Editing a minibinder against an aspartyl protease from Adonisia turfae

The target protease: MAKDSTVAVATAPVAATATGVARVPIIQRRGGTPVIAVNFNGRRYPMILDTGASHTHITRAMANDLGINVVGQASVATASNSRAVVDVGYVESISVGNITHRNLPVSIGDAVPIGLLGNDVYKNFDVILQVNSVEFRPR

The starting binder, 63 residues long: NKMRPKETRYITVPYEEVKDLKVGEGILNIPYLPDDEPAFGKVLKIDKKKGIAYIQYEIREPV

Here is the predicted structure of the unmutated complex.
């Protein structure tokens, strides 16, 4: 069942360990790729955990819901060496598990039906995929 | 706009890292940023003889 990226996800609380490791529930899988809830400005959204994405991408519906304005455009490479122009906006706060970022620039568009959580968010963490959860371990 | 520029910064990167971009184009994946803080920037200048691209980027804050 596909979920709209503008729908806030009411899911179980994130469990954390004493060492700062956090487990985040996998709420579904899309083509084998985990979907997890990510907090944007205090609201939760389903996001594909995409280890191939270097930057985080949100849908236009998410941007509208969050009040995120376009501040410019960026050129990004595509898989076929084509370049695509994407809108850019800033997220005031993003968090998942034990990871928090402020003032994160993200691409905005409707290339996929929900957002993509990119390496810009978890690059300083080991990401461990389990059957029903994802663990983020600080490096 | 809920986010505003706080500070303008500059970085030089090897041209090979941004060779698909032109002067004036925006960039989300600026290589070698200090402090591991992602930033949106633009290509300010390219010096192909030196193999260097000059990138202007901004640190932004909530309004």
């Amino acid at each position: 069942m596909a979920k709209d990226s503008t729908v806030a996800v009411a899911t179980a609380p994130v469990a954390a360990t004493a060492t700062g490791v956090a487990r985040v529930p996998i709420i579904q899988r899309r083509g084998g790729t985990p979907v997890i809830a990510v907090n944007f400005n205090g609201r939760r959204y389903p996001m594909i955990l995409d280890t191939g994405a270097s930057h985080t991408h949100i849908t236009r519906a998410m941007a509208n819901d969050l009040g995120i304005n376009v501040v410019g455009q960026a050129s990004v490479a595509t898989a076929s060496n084509s370049r695509a122009v994407v809108d850019v906006g800033y997220v005031e706060s993003i968090s998942v598990g034990n990871i928090t970022h402020r003032n994160l620039p993200v691409s905005i568009g409707d290339a996929v039906p929900i957002g993509l959580l990119g390496n810009d968010v978890y690059k300083n963490f080991d990401v461990i995929l389990q059957v029903n959860s994802v663990e983020f371990r600080p490096r | 706009n809920k986010m505003r520029p706080k500070e303008t910064r500059y970085i030089t990167v090897p041209y090979e890292e941004v060779k698909d971009l032109k002067v004036g184009e925006g960039i989300l994946n600026i290589p070698y940023l200090p402090d591991d803080e992602p930033a949106f920037g633009k290509v300010l200048k390219i010096d192909k003889k030196k193999g260097i691209a000059y990138i202007q980027y901004e640190i932004r804050e909530p309004v």

The site lies mostly on target strands. Binder Phe40 rests among target Val71 to Ala74, Val88, Tyr90 and Pro105, while binder Leu28 sits nearby, reaching His55 and Ser107 of the target. Around them lie the target's charged Arg83, Glu92 and Lys123. Every structure here is modeled, and every binding outcome is a prediction drawn from those models, not a measurement.

Step 1 makes M3V/N29R, and predicted affinity, with the starting design as reference, is maintained. On the binder's first strand, Val3 covers target Tyr90, Glu92 and Asn103 as methionine does. Loop residue Arg29 still hydrogen-bonds to target Ser54, now to its backbone, and also reaches target Asp120. With no clear gain, the starting design remains the current lead.

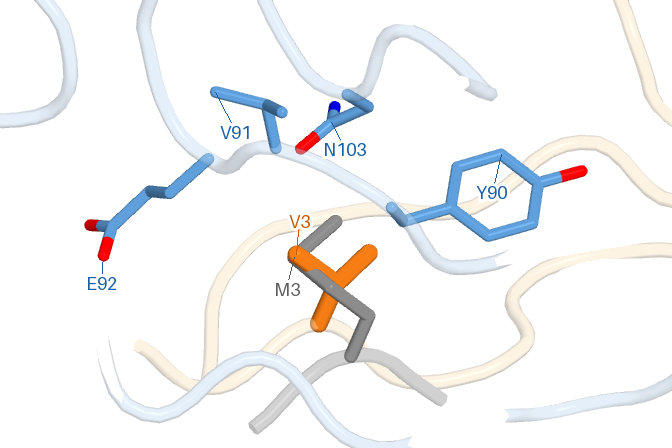
M3V beside target Tyr90, Glu92 and Asn103, with the old side chain gray, the new one orange and target residues blue. Each close-up shows one of several predicted models, with close polar atoms joined by dashes; the text counts only contacts that most of the models share.

Step 2 is P38V/A39M/E61Q. Predicted consequence: weakened binding. In the current lead, binder Pro38 lies against target Leu104 and Pro105, while the other edited residues only graze the surface. The variant finds no reliable placement. Losing proline's rigidity may unsettle the loop, though that edit is not tested alone.

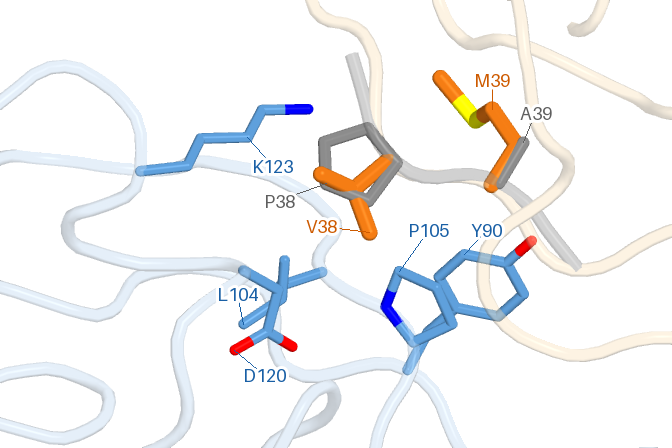
P38V and A39M near target Tyr90, Leu104 and Pro105.

Provided step 3's I30V/Y54K/R60Y is present, the binder's hold is predicted to tighten greatly. On the fourth strand, Tyr60 meets target Val71 and Tyr90 as arginine did, and an aromatic ring plausibly suits that nonpolar surface better. Binder positions 30 and 54 make no lasting contact but could act through the fold. Binder Asn1 gains contacts with target Ile68, Tyr90 and Glu92, while the bonds to target Arg83 drop away. All three edits pass into the current lead.

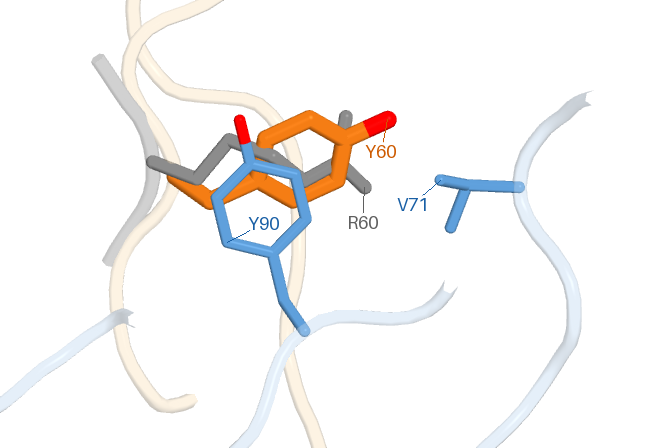
R60Y beside target Val71 and Tyr90.

What N1A/A39V does in step 4 is sharply reduce predicted binding. Binder Asn1 hydrogen-bonds to target Asn41 and to the target backbone at Leu66, Tyr90 and Glu92. Alanine has no side-chain amide and hardly reaches the target. Since binder position 39 stays marginal either way, the lost terminal network is the likelier cause.

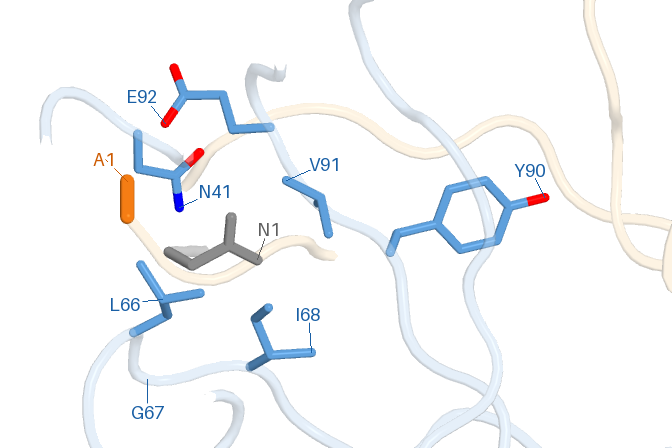
N1A among target Asn41, Leu66, Tyr90 and Glu92.

Step 5 looks at D20V/D36R, and the predicted call is reduced binding. The binder's loop residue Asp36 forms a salt bridge with target Lys123; arginine keeps only the backbone hydrogen bond and brings a like charge. Binder Val20 also draws back from target Arg83. Either change may contribute, and a regained bridge from binder Glu25 to that arginine does not compensate.

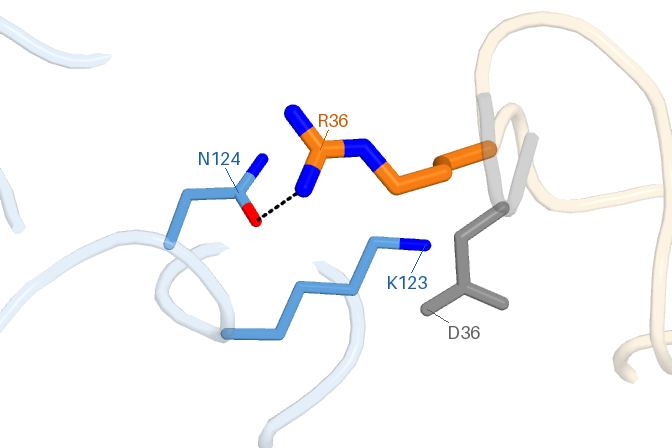
D36R near target Lys123 and Asn124.

Following M3K/E37M/F40H in step 6, predicted affinity falls far below the current lead's. Binder Lys3 leaves the patch that methionine covers, and the smaller, more polar His40 loses target Val71 and Ala74, though it bonds to the backbone of target Gln73. Binder position 37 has little contact to lose, but part of the Asn1 network goes. Thinner nonpolar packing is a reasonable explanation.

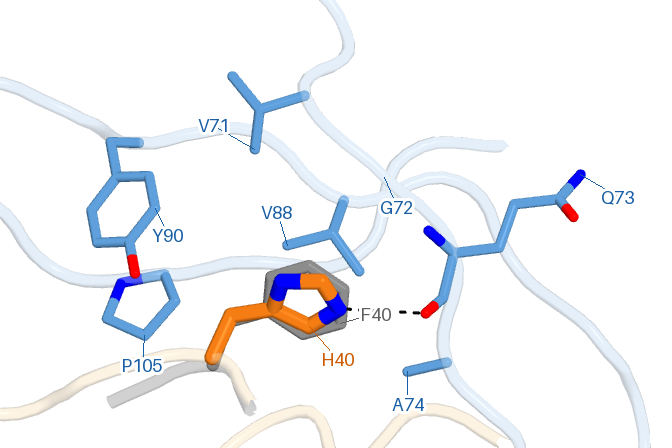
F40H among target Val71, Gln73, Val88 and Tyr90.

Step 7 brings D20A/E25D/E61Y, and the computed consequence is much weaker binding. On the second strand, Asp25 gains a salt bridge to target Arg83, while binder Ala20 slips off that arginine and binder Tyr61 finds no partner. The binder's Lys22 now sits near the same positive charge, and its Asn1 loses target Asn41, Leu66 and Ile68. These costs may outweigh the new bridge.

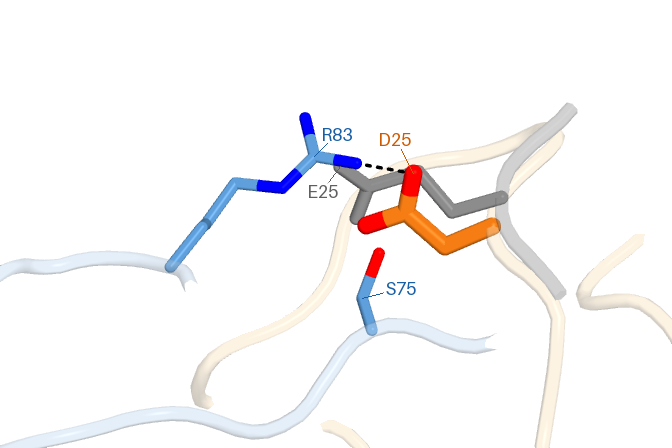
E25D beside target Ser75 and Arg83.

With N1Q/D20N/E58L in place for step 8, the hold is expected to loosen greatly. Binder Gln1 keeps the terminal hydrogen bonds but trades target Ile68 for packing against Val91 and Glu92. Binder Asn20 bonds through its backbone to target Arg83, and binder Leu58 remains peripheral. The contacts do not explain so large a drop.

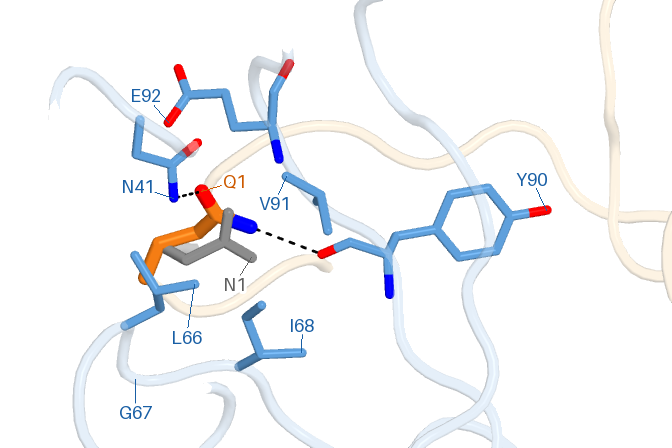
N1Q among target Asn41, Leu66, Ile68 and Glu92.

In step 9, what N1Q/Y60R/P62K does is cut predicted binding severely. Binder Gln1 and Lys62 both lack stable contact, whereas Pro62 rests on target Glu92. Binder Arg60 leaves target Val71 and Tyr90 for Asn103. Both ends of the chain seem to lift away, which fits a role for Tyr60 without isolating it.

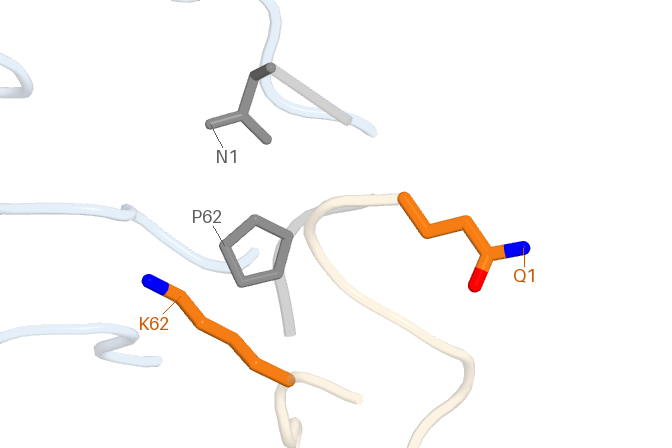
N1Q and P62K, with the old binder laid onto the new pose and no target residue near enough to draw.

Step 10 examines L28Q/E37A/P62Y. Predicted call: greatly reduced binding. No dependable arrangement emerges, so only the old contacts can guide us. Binder Leu28 lies against target His55, Val88, Pro105 and Ser107, where burying a polar amide would probably be costly. Replacing binder Pro62 with a bulky ring beside target Glu92 may add to the cost.

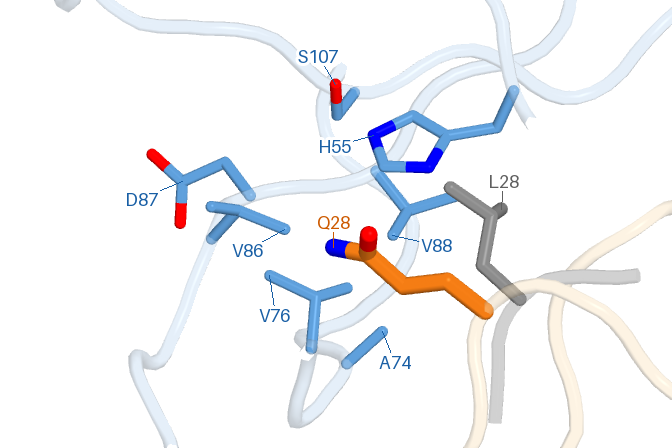
L28Q laid onto the earlier pose, near target His55, Val88 and Ser107.

Following P5V/L28I in step 11, predicted affinity increases over the current lead's. Binder Ile28 retains leucine's partners and adds target Val106. Isoleucine is similarly nonpolar but branches closer to the backbone, a shape that may fit this patch better. Binder position 5 stays off the interface, though an indirect contribution is possible. Both edits join the current lead.

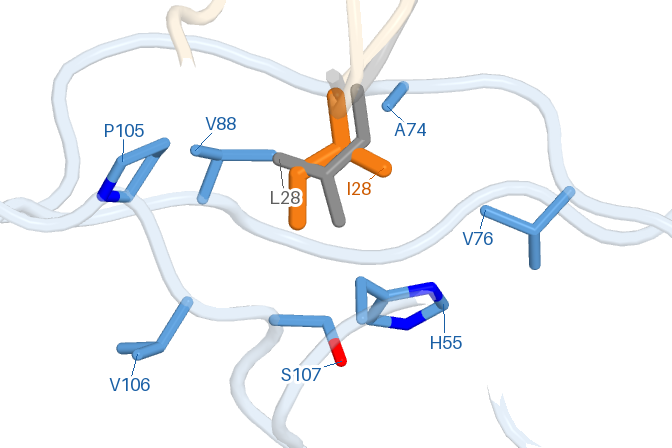
L28I among target His55, Val88, Pro105, Val106 and Ser107.

Step 12 is E37R/F40S. Expected consequence: greatly weakened binding. The model cannot place this variant with confidence. Binder Phe40 spans target Val71 to Ala74, Val88 and Tyr90, a surface that serine is probably too small and polar to cover. Binder Arg37 could also be repelled by target Lys123.

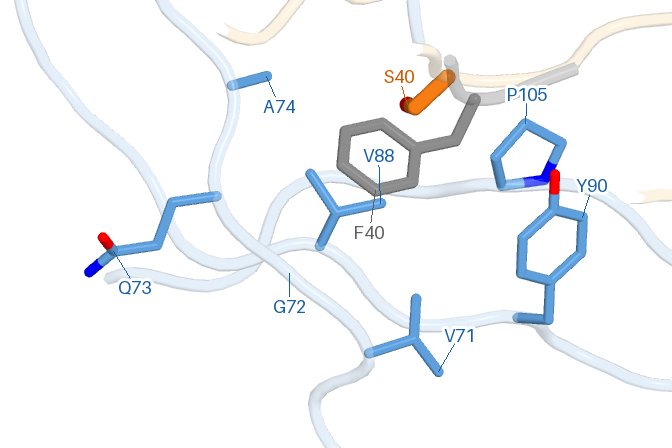
F40S laid onto the earlier pose, near target Val71, Val88 and Tyr90.

Provided D20F/F40Y/E61R is present, as in step 13, the modeled hold loosens greatly. Binder Tyr40 gains a hydrogen bond to the backbone of target Gln73 but loses target Ala74 and Tyr90, suggesting that the hydroxyl shifts the ring. Binder Phe20 still meets target Arg83, binder Arg61 makes no lasting contact, and the Asn1 network frays.

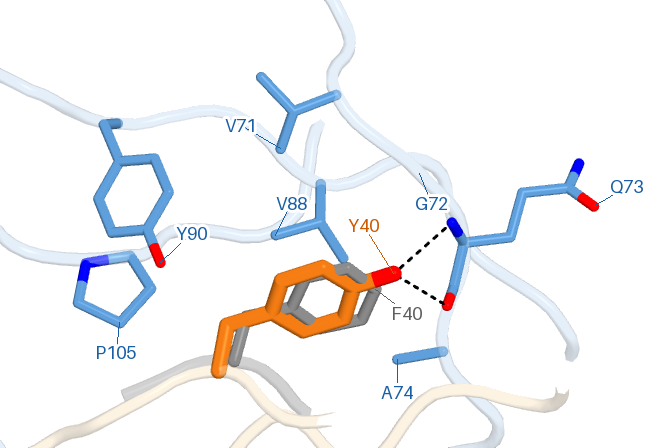
F40Y among target Val71, Gln73, Val88 and Tyr90.

What L21Q/E25F/E58D does in step 14, basically, is leave predicted binding as it was. Binder Gln21 bonds to the backbone of target Ser75, binder Phe25 reaches target Val85, and binder Asp58 stays peripheral. Meanwhile, binder Gly26 switches its backbone bond from target Ser75 to Gln73, and binder Ile28 loses target Pro105 and Val106. Gains and losses seem to cancel, and the current lead stands.

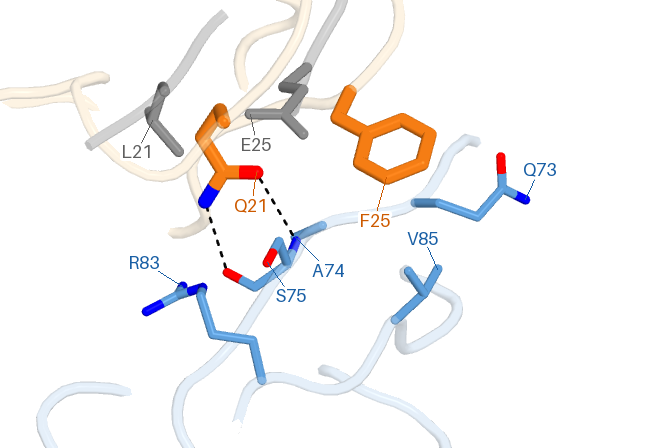
L21Q and E25F near target Ser75, Arg83 and Val85.

Step 15 looks at M3I/D36F/A39G, and the prediction is much poorer binding. No trustworthy pose results. Phenylalanine cannot reproduce the salt bridge from binder Asp36 to target Lys123, and glycine may make the loop beside binder Phe40 too flexible. Ile3 is a less obvious suspect, since the similarly branched valine is tolerated there in step 1.

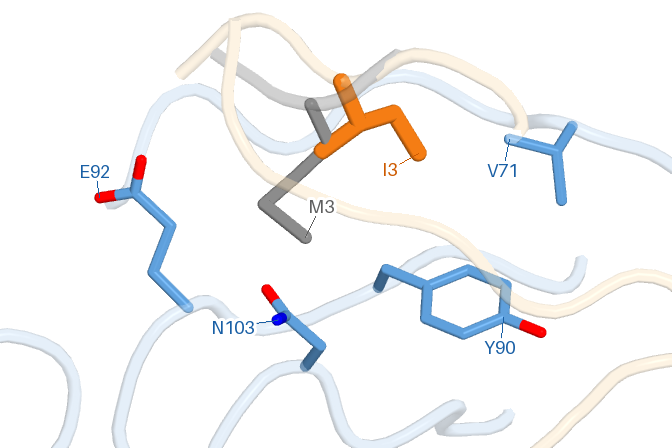
M3I near target Val71, Tyr90, Glu92 and Asn103.

After I27K/I28V/E37G in step 16, computed affinity decreases steeply. The binder has no settled position on the target. Valine is a carbon shorter than binder Ile28 and may underfill the patch around target Val88 and Val106. Binder positions 27 and 37 only brush the target, but editing them could disturb the binder's own shape.

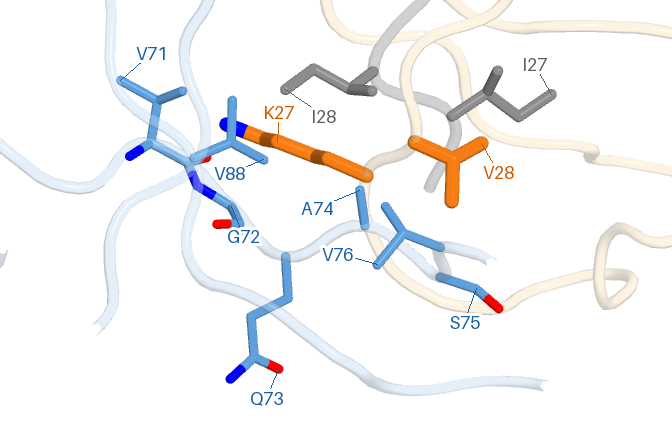
I28V and I27K laid onto the earlier pose, near target Ala74, Val76 and Val88.

Step 17 makes G26E/F40Y, with the predicted consequence of far weaker binding. Its placement is too uncertain to read contacts from. Binder Gly26 pairs backbone to backbone with target Ser75, and a side chain could obstruct that close approach. Tyr40 also appears in step 13, but with other edits each time, so its share is unknown.

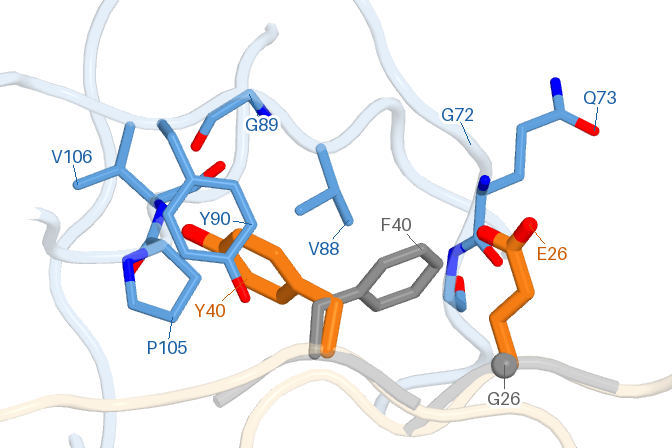
F40Y and G26E laid onto the earlier pose, near target Gln73, Ala74, Val88 and Tyr90.

With N1Q/D20N present in step 18, the hold is predicted to loosen. Binder Asn20 lies against target Arg83 as aspartate does, but without the complementary charge. The longer Gln1 keeps the binder's terminal hydrogen bonds while shifting from target Ile68 to Val91 and Glu92. Either difference could matter, and the contacts do not settle which.

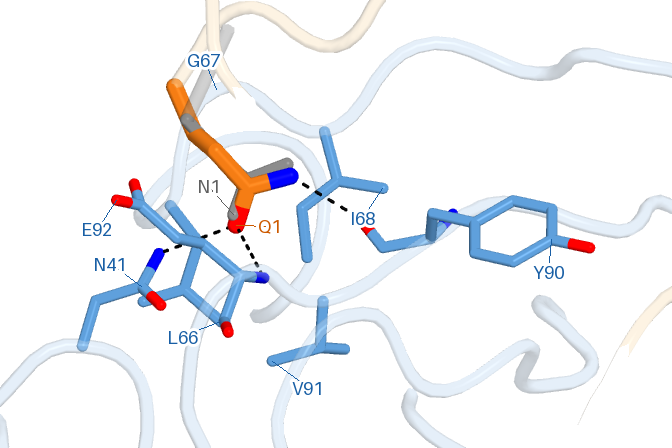
N1Q beside target Asn41, Ile68, Val91 and Glu92.

What I28R/N29A/A39D does in step 19 is greatly reduce predicted binding. No convincing complex forms in the model. Arginine would bring a long, charged side chain into the largely nonpolar patch that binder Ile28 fills. Binder Asn29, which bonds to the backbone of target Ser54, loses its amide, and binder Asp39 adds charge near target Tyr90 and Pro105. Any of these could contribute.

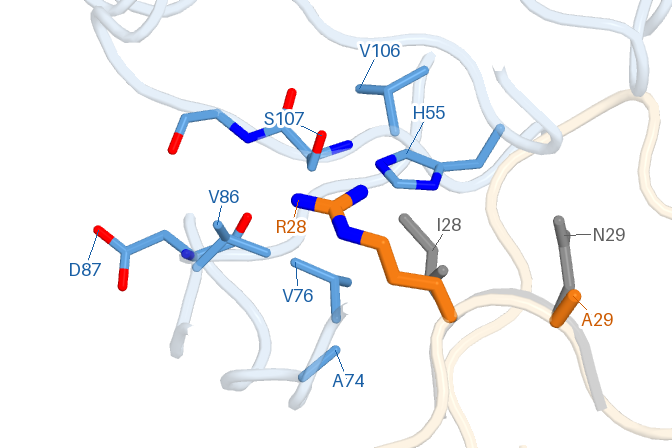
I28R and N29A laid onto the earlier pose, near target His55, Val106 and Ser107.

The best design overall comes from step 11 and carries P5V/L28I/I30V/Y54K/R60Y. Its interface is modeled with confidence, and it is predicted to bind far better than the start.

Its sequence: NKMRVKETRYITVPYEEVKDLKVGEGIINVPYLPDDEPAFGKVLKIDKKKGIAKIQYEIYEPV

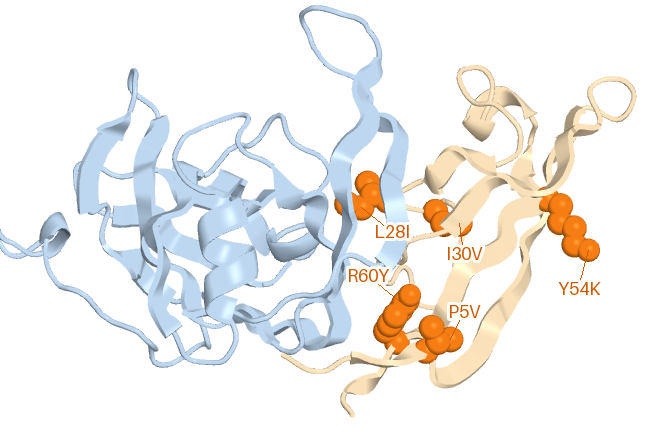
The final complex, with the target pale blue, the binder pale orange and side chains that differ from the start as orange spheres.

For this target, the predictions favor closely fitted nonpolar side chains at the center of the interface. These are Phe40 over target Val71, Val88 and Tyr90, Ile28 against target His55, Val88 and Pro105 to Ser107, and Tyr60 on target Val71 and Tyr90. The binder's Met3, Pro38 and Pro62 extend that packing. Around it, the predictions favor Asn1 for its hydrogen-bond network, Gly26 for backbone pairing with target Ser75, and an acidic Asp36 facing target Lys123.

The models tolerate some variation at binder positions 3, 21, 25, 29 and 58, and no variant that adds a salt bridge to target Arg83 comes out ahead. They disfavor designs with a polar, charged or shorter residue at 28, serine, histidine or tyrosine at 40, or a replacement for Asn1 or Asp36. Because the edits come in groups, each preference is an inference, but together they favor refining the shape of the nonpolar contacts while preserving the polar ones around them.